Engineer: The target is holo-[acyl-carrier-protein] synthase from the Terrabacteria group: MITGIGVDIVDLARFDRAITRTPKLVPRLFAESERDLPLHSLAARFAAKEAVIKALGRADVVRAIDIEVVSDEHGNPSLHLHGAVAELAAQRGIRHWHLTMTHDAGVACAFVVAETEDAR

The starting binder is a nanobody: QVQLVESGGGVVQPGRSLRLSCAASGFISLPSEMGWYRQAPGKQRELVASIIVLIDETNYADSVKGRFTISRDNSKNTMYLQMNSLKPEDTAVYYCAKRPLLRAGARRYWGQGTQVTVSS

Backbone model:
Amino acid sequence: MITGIGVDIVDLARFDRAITRTPKLVPRLFAESERDLPLHSLAARFAAKEAVIKALGRADVVRAIDIEVVSDEHGNPSLHLHGAVAELAAQRGIRHWHLTMTHDAGVACAFVVAETEDAR
Amino acid sequence: QVQLVESGGGVVQPGRSLRLSCAASGFISLPSEMGWYRQAPGKQRELVASIIVLIDETNYADSVKGRFTISRDNSKNTMYLQMNSLKPEDTAVYYCAKRPLLRAGARRYWGQGTQVTVSS
Repeated sequence: MITGIGVDIVDLARFDRAITRTPKLVPRLFAESERDLPLHSLAARFAAKEAVIKALGRADVVRAIDIEVVSDEHGNPSLHLHGAVAELAAQRGIRHWHLTMTHDAGVACAFVVAETEDAR
Repeated sequence: QVQLVESGGGVVQPGRSLRLSCAASGFISLPSEMGWYRQAPGKQRELVASIIVLIDETNYADSVKGRFTISRDNSKNTMYLQMNSLKPEDTAVYYCAKRPLLRAGARRYWGQGTQVTVSS
């Protein structure tokens, strides 16, 4: 059963300017596995983190670094949650996360679906 | 939905000090910029001081450098403005503000304001 949906859009130019002017944001927002990615990939991952927050509906326990996007050998993304975010998802019975990301027309976009165990 | 509540305003004599507080609650996208703005009667609202959450980088209007200090208490989700050596020209309604830095279409959220009056 779907219990949450989140979408977020990140302006690439604004993201670039913010990161370039304040590079200390990168290690505070992105896991070490994410930090060396190109700008558009970082922006998409930030959109994914925000989309997860929206799908959960709770920002008060969420840190962006605890929402990690991991790619497999084929480049397919998946979500790895840590800390208080993982605990909240478990408390809500969330068993499955679905993620897709894209960038085009000057923006990055991420779309996230949270599912509980099938109960019907 | 972000809610911002200012406190600490009042009437003081020139040369004295006040400390303003801004308590934040509700959904908070990270990273964000928080700040203090002021508006005197008949004038436009102007930035006084700002701070980037997570990295604590600060910025000040020239008119308040050396006299005002912005700070945060992470444990209380509260921002402060220490105002020293107050002058009659500092008389205004002071507003707390917050905006996300990295999201497309991000809007600035405002508190209700607190009055600061500096007069002999």

How does it sit?

Analyst: Every structure and outcome here is computed, with nothing measured. With each chain numbered sequentially, CDR1 rests on target L29, F46 and A59, and CDR2 on target T22, K24, R28 and L29. CDR3 meets target F15 and F46, and its A104 pairs backbones with the target strand at I9.

Engineer: What do the binder edits S29T and L54H do?

Analyst: S29 has no steady contact, while L54 lies against target R28 and L29. Predicted binding is far weaker than for the parent, the best design so far. No reliable pose emerges, though histidine may suit that hydrophobic contact poorly.

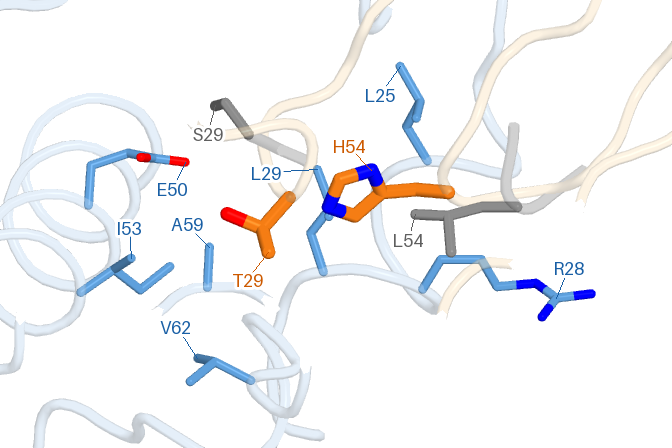
L54H and S29T near target R28, L29 and E50, with old side chains gray, new ones orange and target residues blue. The close-ups each come from a single predicted structure, whose polar contacts are dashed; the text goes by what most predictions agree on, which may be fewer bonds.

Engineer: And L54T with I55G?

Analyst: These CDR2 neighbors cover target T22, K24, R28 and L29. The variant underperforms badly in silico. Its placement is uncertain, but smaller side chains probably bury less surface.

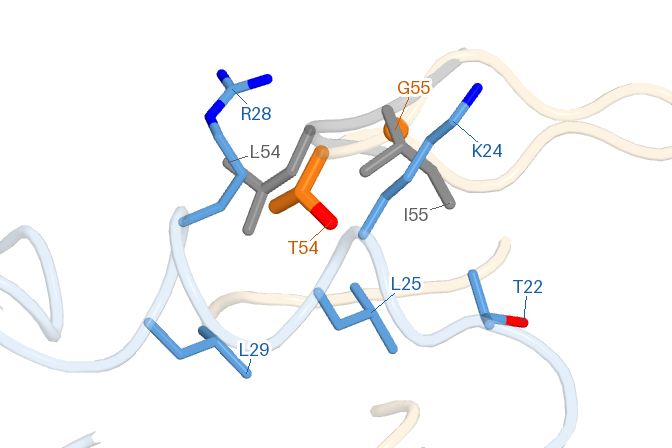
L54T and I55G overlaid on the parent's pose, near target K24 and R28.

Engineer: What about S29T with L54E?

Analyst: The leucine on target R28 and L29 is again replaced, and predicted affinity is lower. Glutamate could pair with arginine, but no dependable pose supports that.

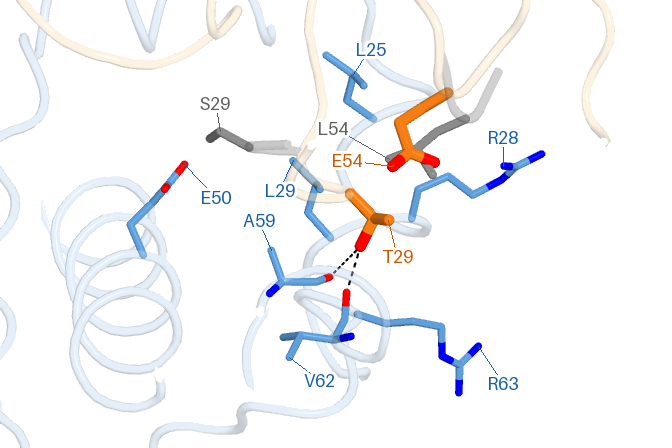
L54E and S29T near target R28, L29 and E50.

Engineer: L30V and L102K?

Analyst: L30 grazes target F46 and E50, and L102 sits against target F15 and F46. The pair is far inferior by the score. The pose is unresolved, though burying a charge between phenylalanines is probably costly.

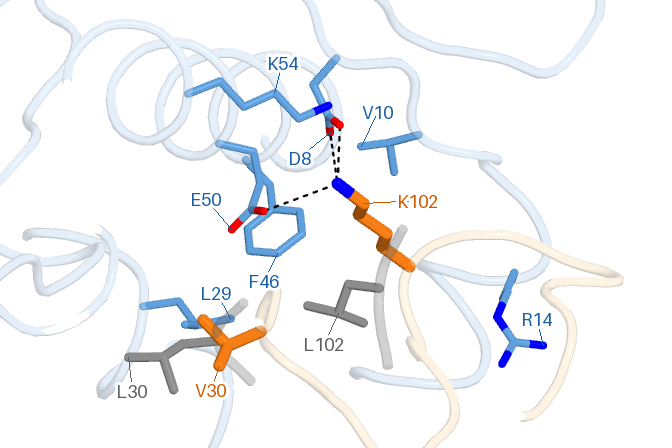
L102K and L30V near target F46 and E50.

Engineer: Suppose L102K comes with R103K.

Analyst: Beside that leucine, R103 lies near target K54, a like charge. Predicted binding is much weaker, with no trustworthy pose. The shared L102K is the suspect, although it is never tested alone.

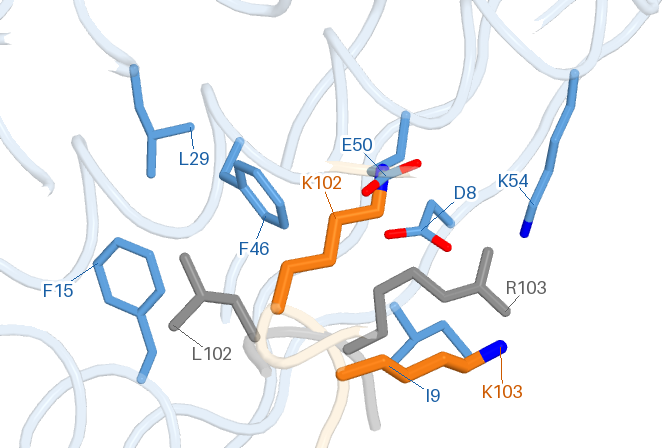
L102K and R103K overlaid on the parent's pose, near target F15, F46 and K54.

Engineer: How about L30V with E57R?

Analyst: Both touch lightly, L30 at target F46 and E50, E57 at target T22 and K24. The change is computed to be unfavorable. Placement is unclear, but arginine might repel target K24.

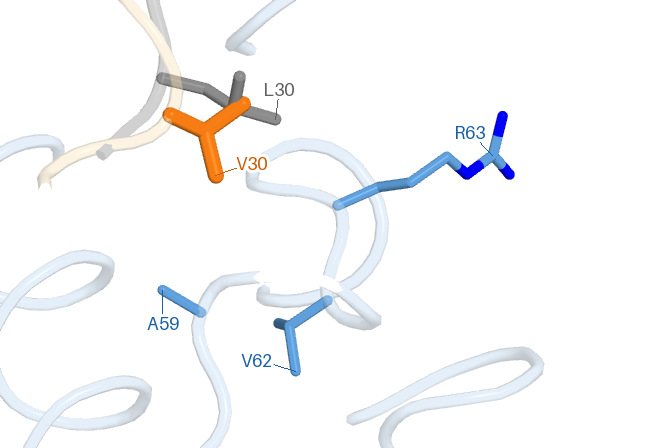
L30V near target A59, V62 and R63.

Engineer: F27Q and I52V?

Analyst: F27 leans on target A59 and I52 on target T22, both in loops. This variant underperforms in silico and has no settled pose, perhaps because both edits remove nonpolar surface.

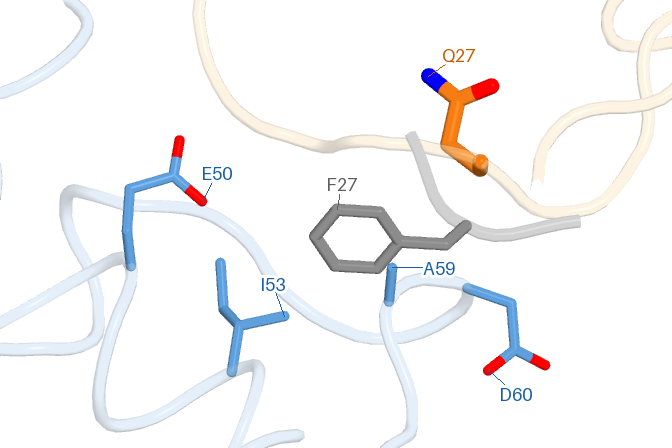
F27Q overlaid on the parent's pose, near target I53 and A59.

Engineer: I28T and I55V?

Analyst: I28 brushes target A59, and I55 contacts target T22 and K24. Predicted affinity is about unchanged, so the parent stays. T28 settles onto target A59 and V55 meets target K24 and L25, apparently an even trade.

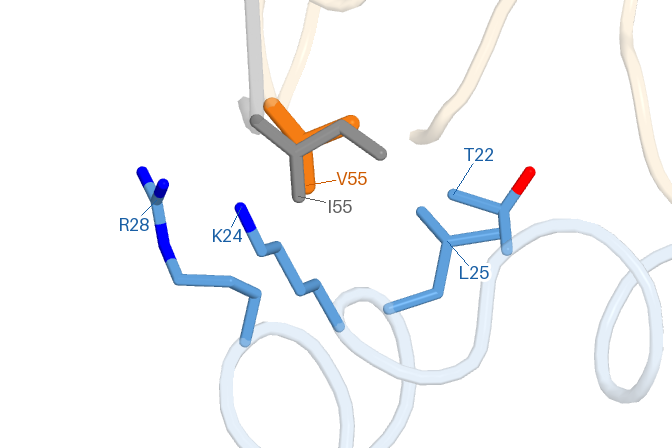
I55V near target T22, K24 and L25.

Engineer: What about P31V with R103L?

Analyst: P31 rests on target L29 and F46, while R103 faces the positive target K54. The variant is far superior by the score and becomes the parent. V31 keeps proline's partners, L103 lies against target D8, F46 and E50, and binder L30 now engages target K49, E50 and I53. Relieved repulsion and a freer CDR1 backbone could both contribute.

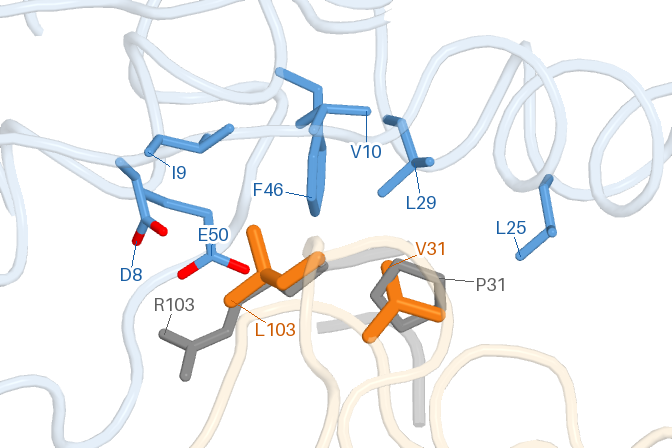
R103L and P31V near target D8, L29, F46 and E50.

Engineer: S29Y and L30H?

Analyst: S29 now hydrogen-bonds to target E50, and L30 nestles among target F46, K49, I53, V62 and A64. Predicted binding is far weaker. Tyrosine loses the hydrogen bond and histidine leaves target F46 and K49, either of which may be responsible.

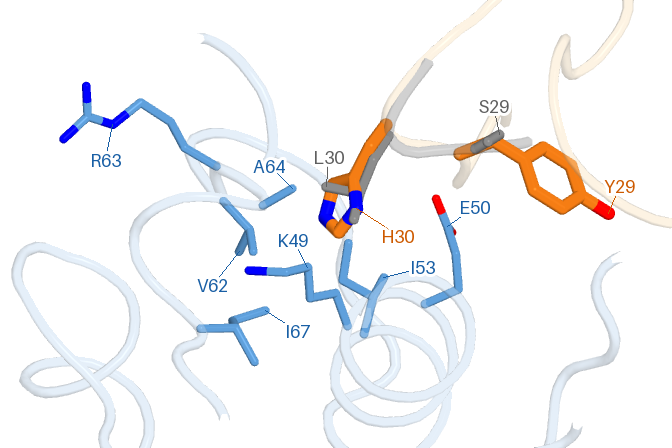
L30H and S29Y near target E50, I53 and A64.

Engineer: L30V and L101Y?

Analyst: L30 fills that same patch, and the L101 backbone bonds to target R14. This is computed to be highly unfavorable. Tyrosine adds contact with target A18 and L25, but valine misses target K49, V62 and A64, suggesting that leucine's reach matters.

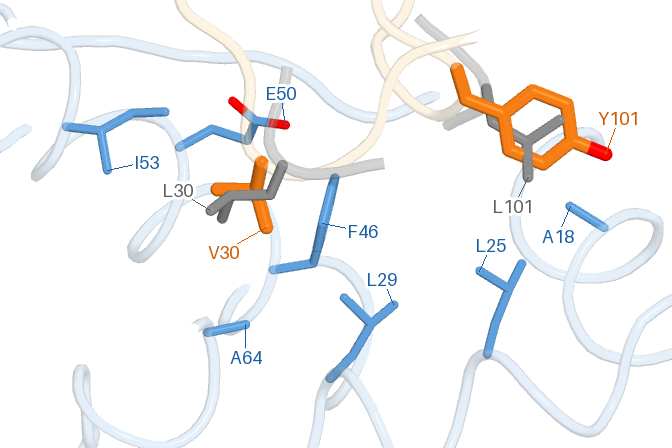
L30V and L101Y near target A18, L25, F46 and I53.

Engineer: And I55V with L102M?

Analyst: I55 touches target K24, L25 and R28, and L102 touches target F15 and F46. The variant outperforms the parent in silico, and both edits carry forward. V55 gains a backbone hydrogen bond to target K24. M102 keeps both phenylalanines, reaches target A18 and pairs backbones with target D11. Flexible methionine may fit more easily, though its effect is not isolated.

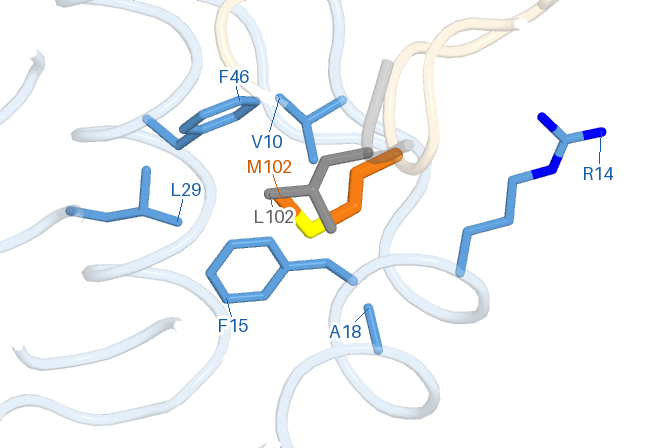
L102M near target F15, A18 and F46.

Engineer: P100E and L103Y?

Analyst: P100 skims target R14, and L103 lies on target D8 and E50. Predicted affinity is lower. E100 finds no steady partner, Y103 shifts to target I9, and binder F27 leaves target I53 and A59. The ring may be too bulky for leucine's place.

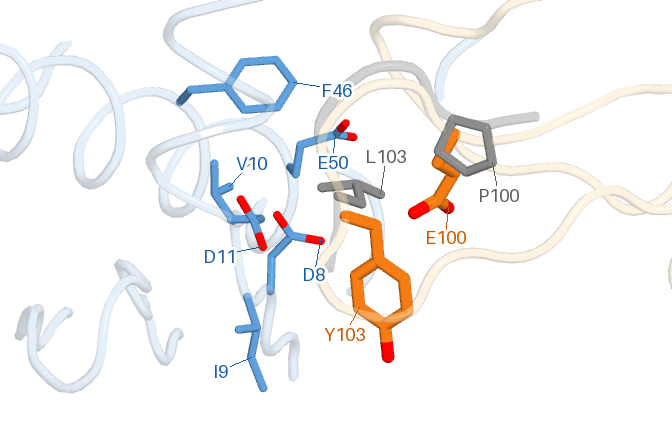
L103Y and P100E near target D8, I9 and E50.

Engineer: How do S29K and A104L fare?

Analyst: S29 bonds to target E50, and A104 lies along target I9 and D11. The pair is inferior by the score. L104 reaches target V107 and K29 forms a salt bridge with target D8, but the lost hydrogen bond and repulsion from target K54 may outweigh those gains.

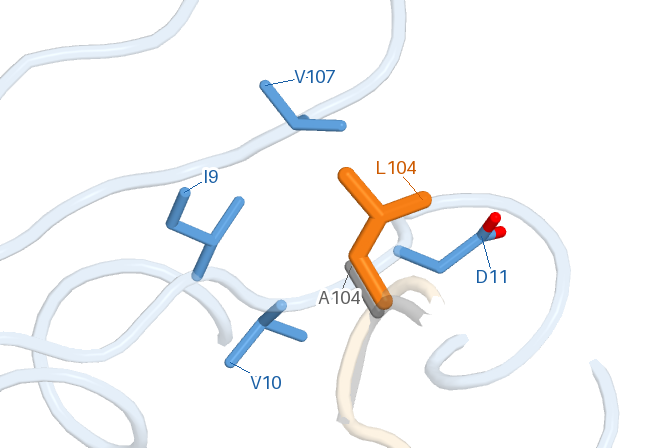
A104L near target I9, D11 and V107.

Engineer: E57D and M102I?

Analyst: E57 touches target T22 and forms a salt bridge with target K24, while M102 bonds to target D11. Predicted binding is weaker. Aspartate loses the bridge, probably for lack of length, and isoleucine keeps the hydrophobic contacts but loses the backbone bond.

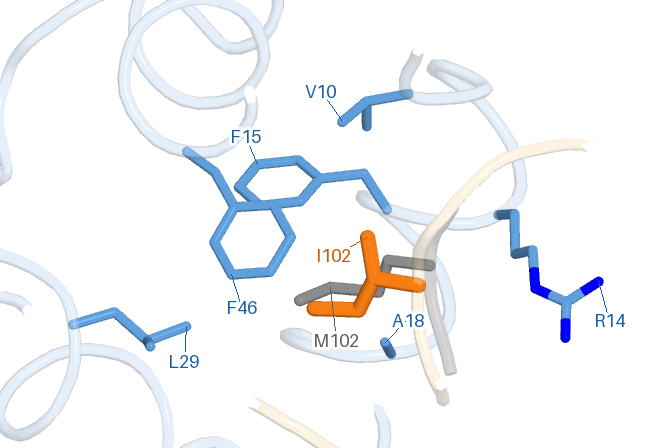
M102I near target F15, A18 and F46.

Engineer: What if M102I comes with R99I?

Analyst: R99 sits near the like-charged target R14, and M102 has its bond to target D11. The variant underperforms in silico. The repulsion disappears, but I99 holds nothing steadily and the bond is lost again, hinting that beta branching at 102 hinders backbone pairing.

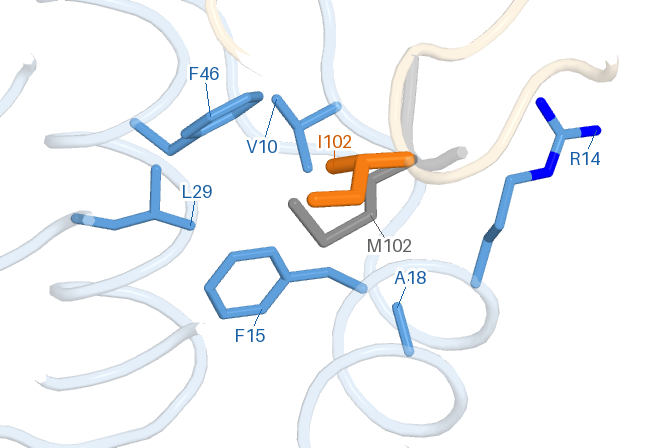
M102I near target V10, F15, A18 and F46.

Engineer: V31L and M102L?

Analyst: V31 contacts target L29 and F46, and M102 spans target F15, A18 and F46. Predicted affinity is lower. L31 trades target L29 for L25, while L102 gives up target A18 and the bond to D11. Either shift could explain it.

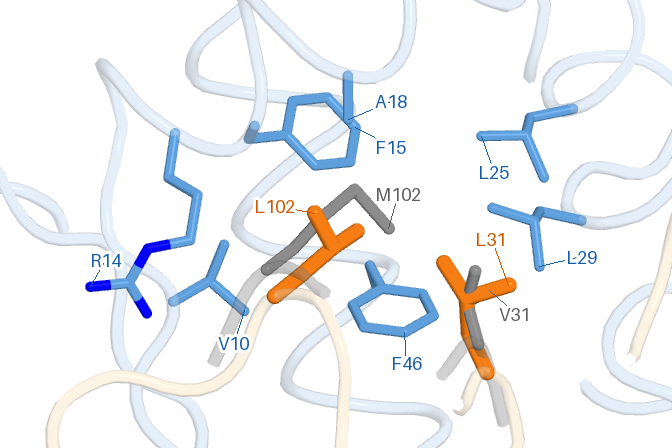
M102L and V31L near target F15, L25, L29 and F46.

Engineer: L101Y and M102E?

Analyst: L101 rests on target A18, beside M102 on the phenylalanines. The variant is far inferior by the score. Y101 gains a hydrogen bond to target T22, but E102 loses target F15 and A18 and approaches target E50. A charge in a greasy pocket near another acid is the likely cost.

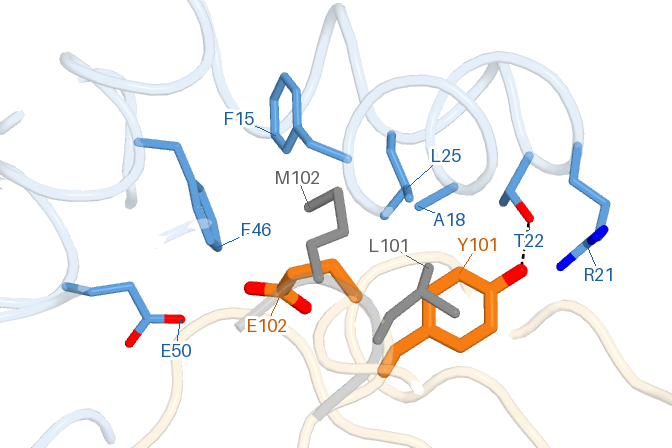
M102E and L101Y near target F15, T22, F46 and E50.

Engineer: L54V and V55L?

Analyst: L54 covers target L25, R28 and L29, and the V55 backbone bonds to target K24. The swap is computed to be unfavorable. V54 retains only target R28, and L55 reaches that arginine but loses its hydrogen bond. Length seems more useful at 54.

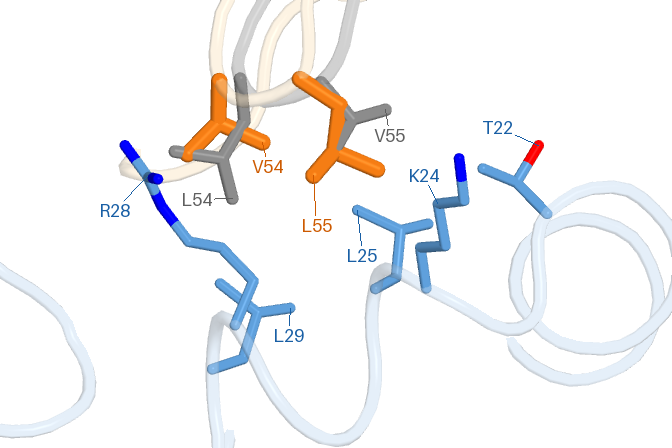
V55L and L54V near target K24, L25, R28 and L29.

Engineer: Which design is best overall?

Analyst: The one carrying P31V, I55V, L102M and R103L, with a confidently modelled interface and far stronger predicted binding than the start: QVQLVESGGGVVQPGRSLRLSCAASGFISLVSEMGWYRQAPGKQRELVASIIVLVDETNYADSVKGRFTISRDNSKNTMYLQMNSLKPEDTAVYYCAKRPLMLAGARRYWGQGTQVTVSS

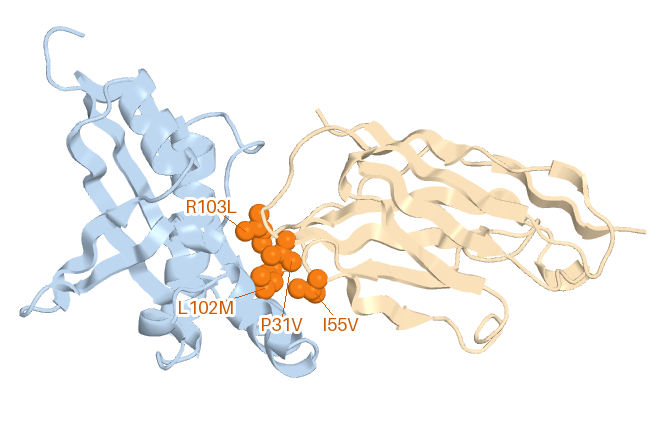
The final complex, with the target pale blue, the binder pale orange and side chains that differ from the start as orange spheres.

Engineer: What does this target want from a binder?

Analyst: The predictions favor nonpolar side chains fitted around target F46 and the neighboring helices: leucine at binder 30 and 54, valine at 31 and flexible methionine at 102. They also favor uncharged leucine at 103, compact valine at 55, and backbone pairing from M102 and A104 to the target strand. Among polar contacts, they favor serine at 29 for target E50 and glutamate at 57 for target K24.

They disfavor charge at 102, polar or shorter residues at 30 and 54, tyrosine at 103, and positive charge near target K54. Because the edits come in pairs, each single-position preference remains an inference.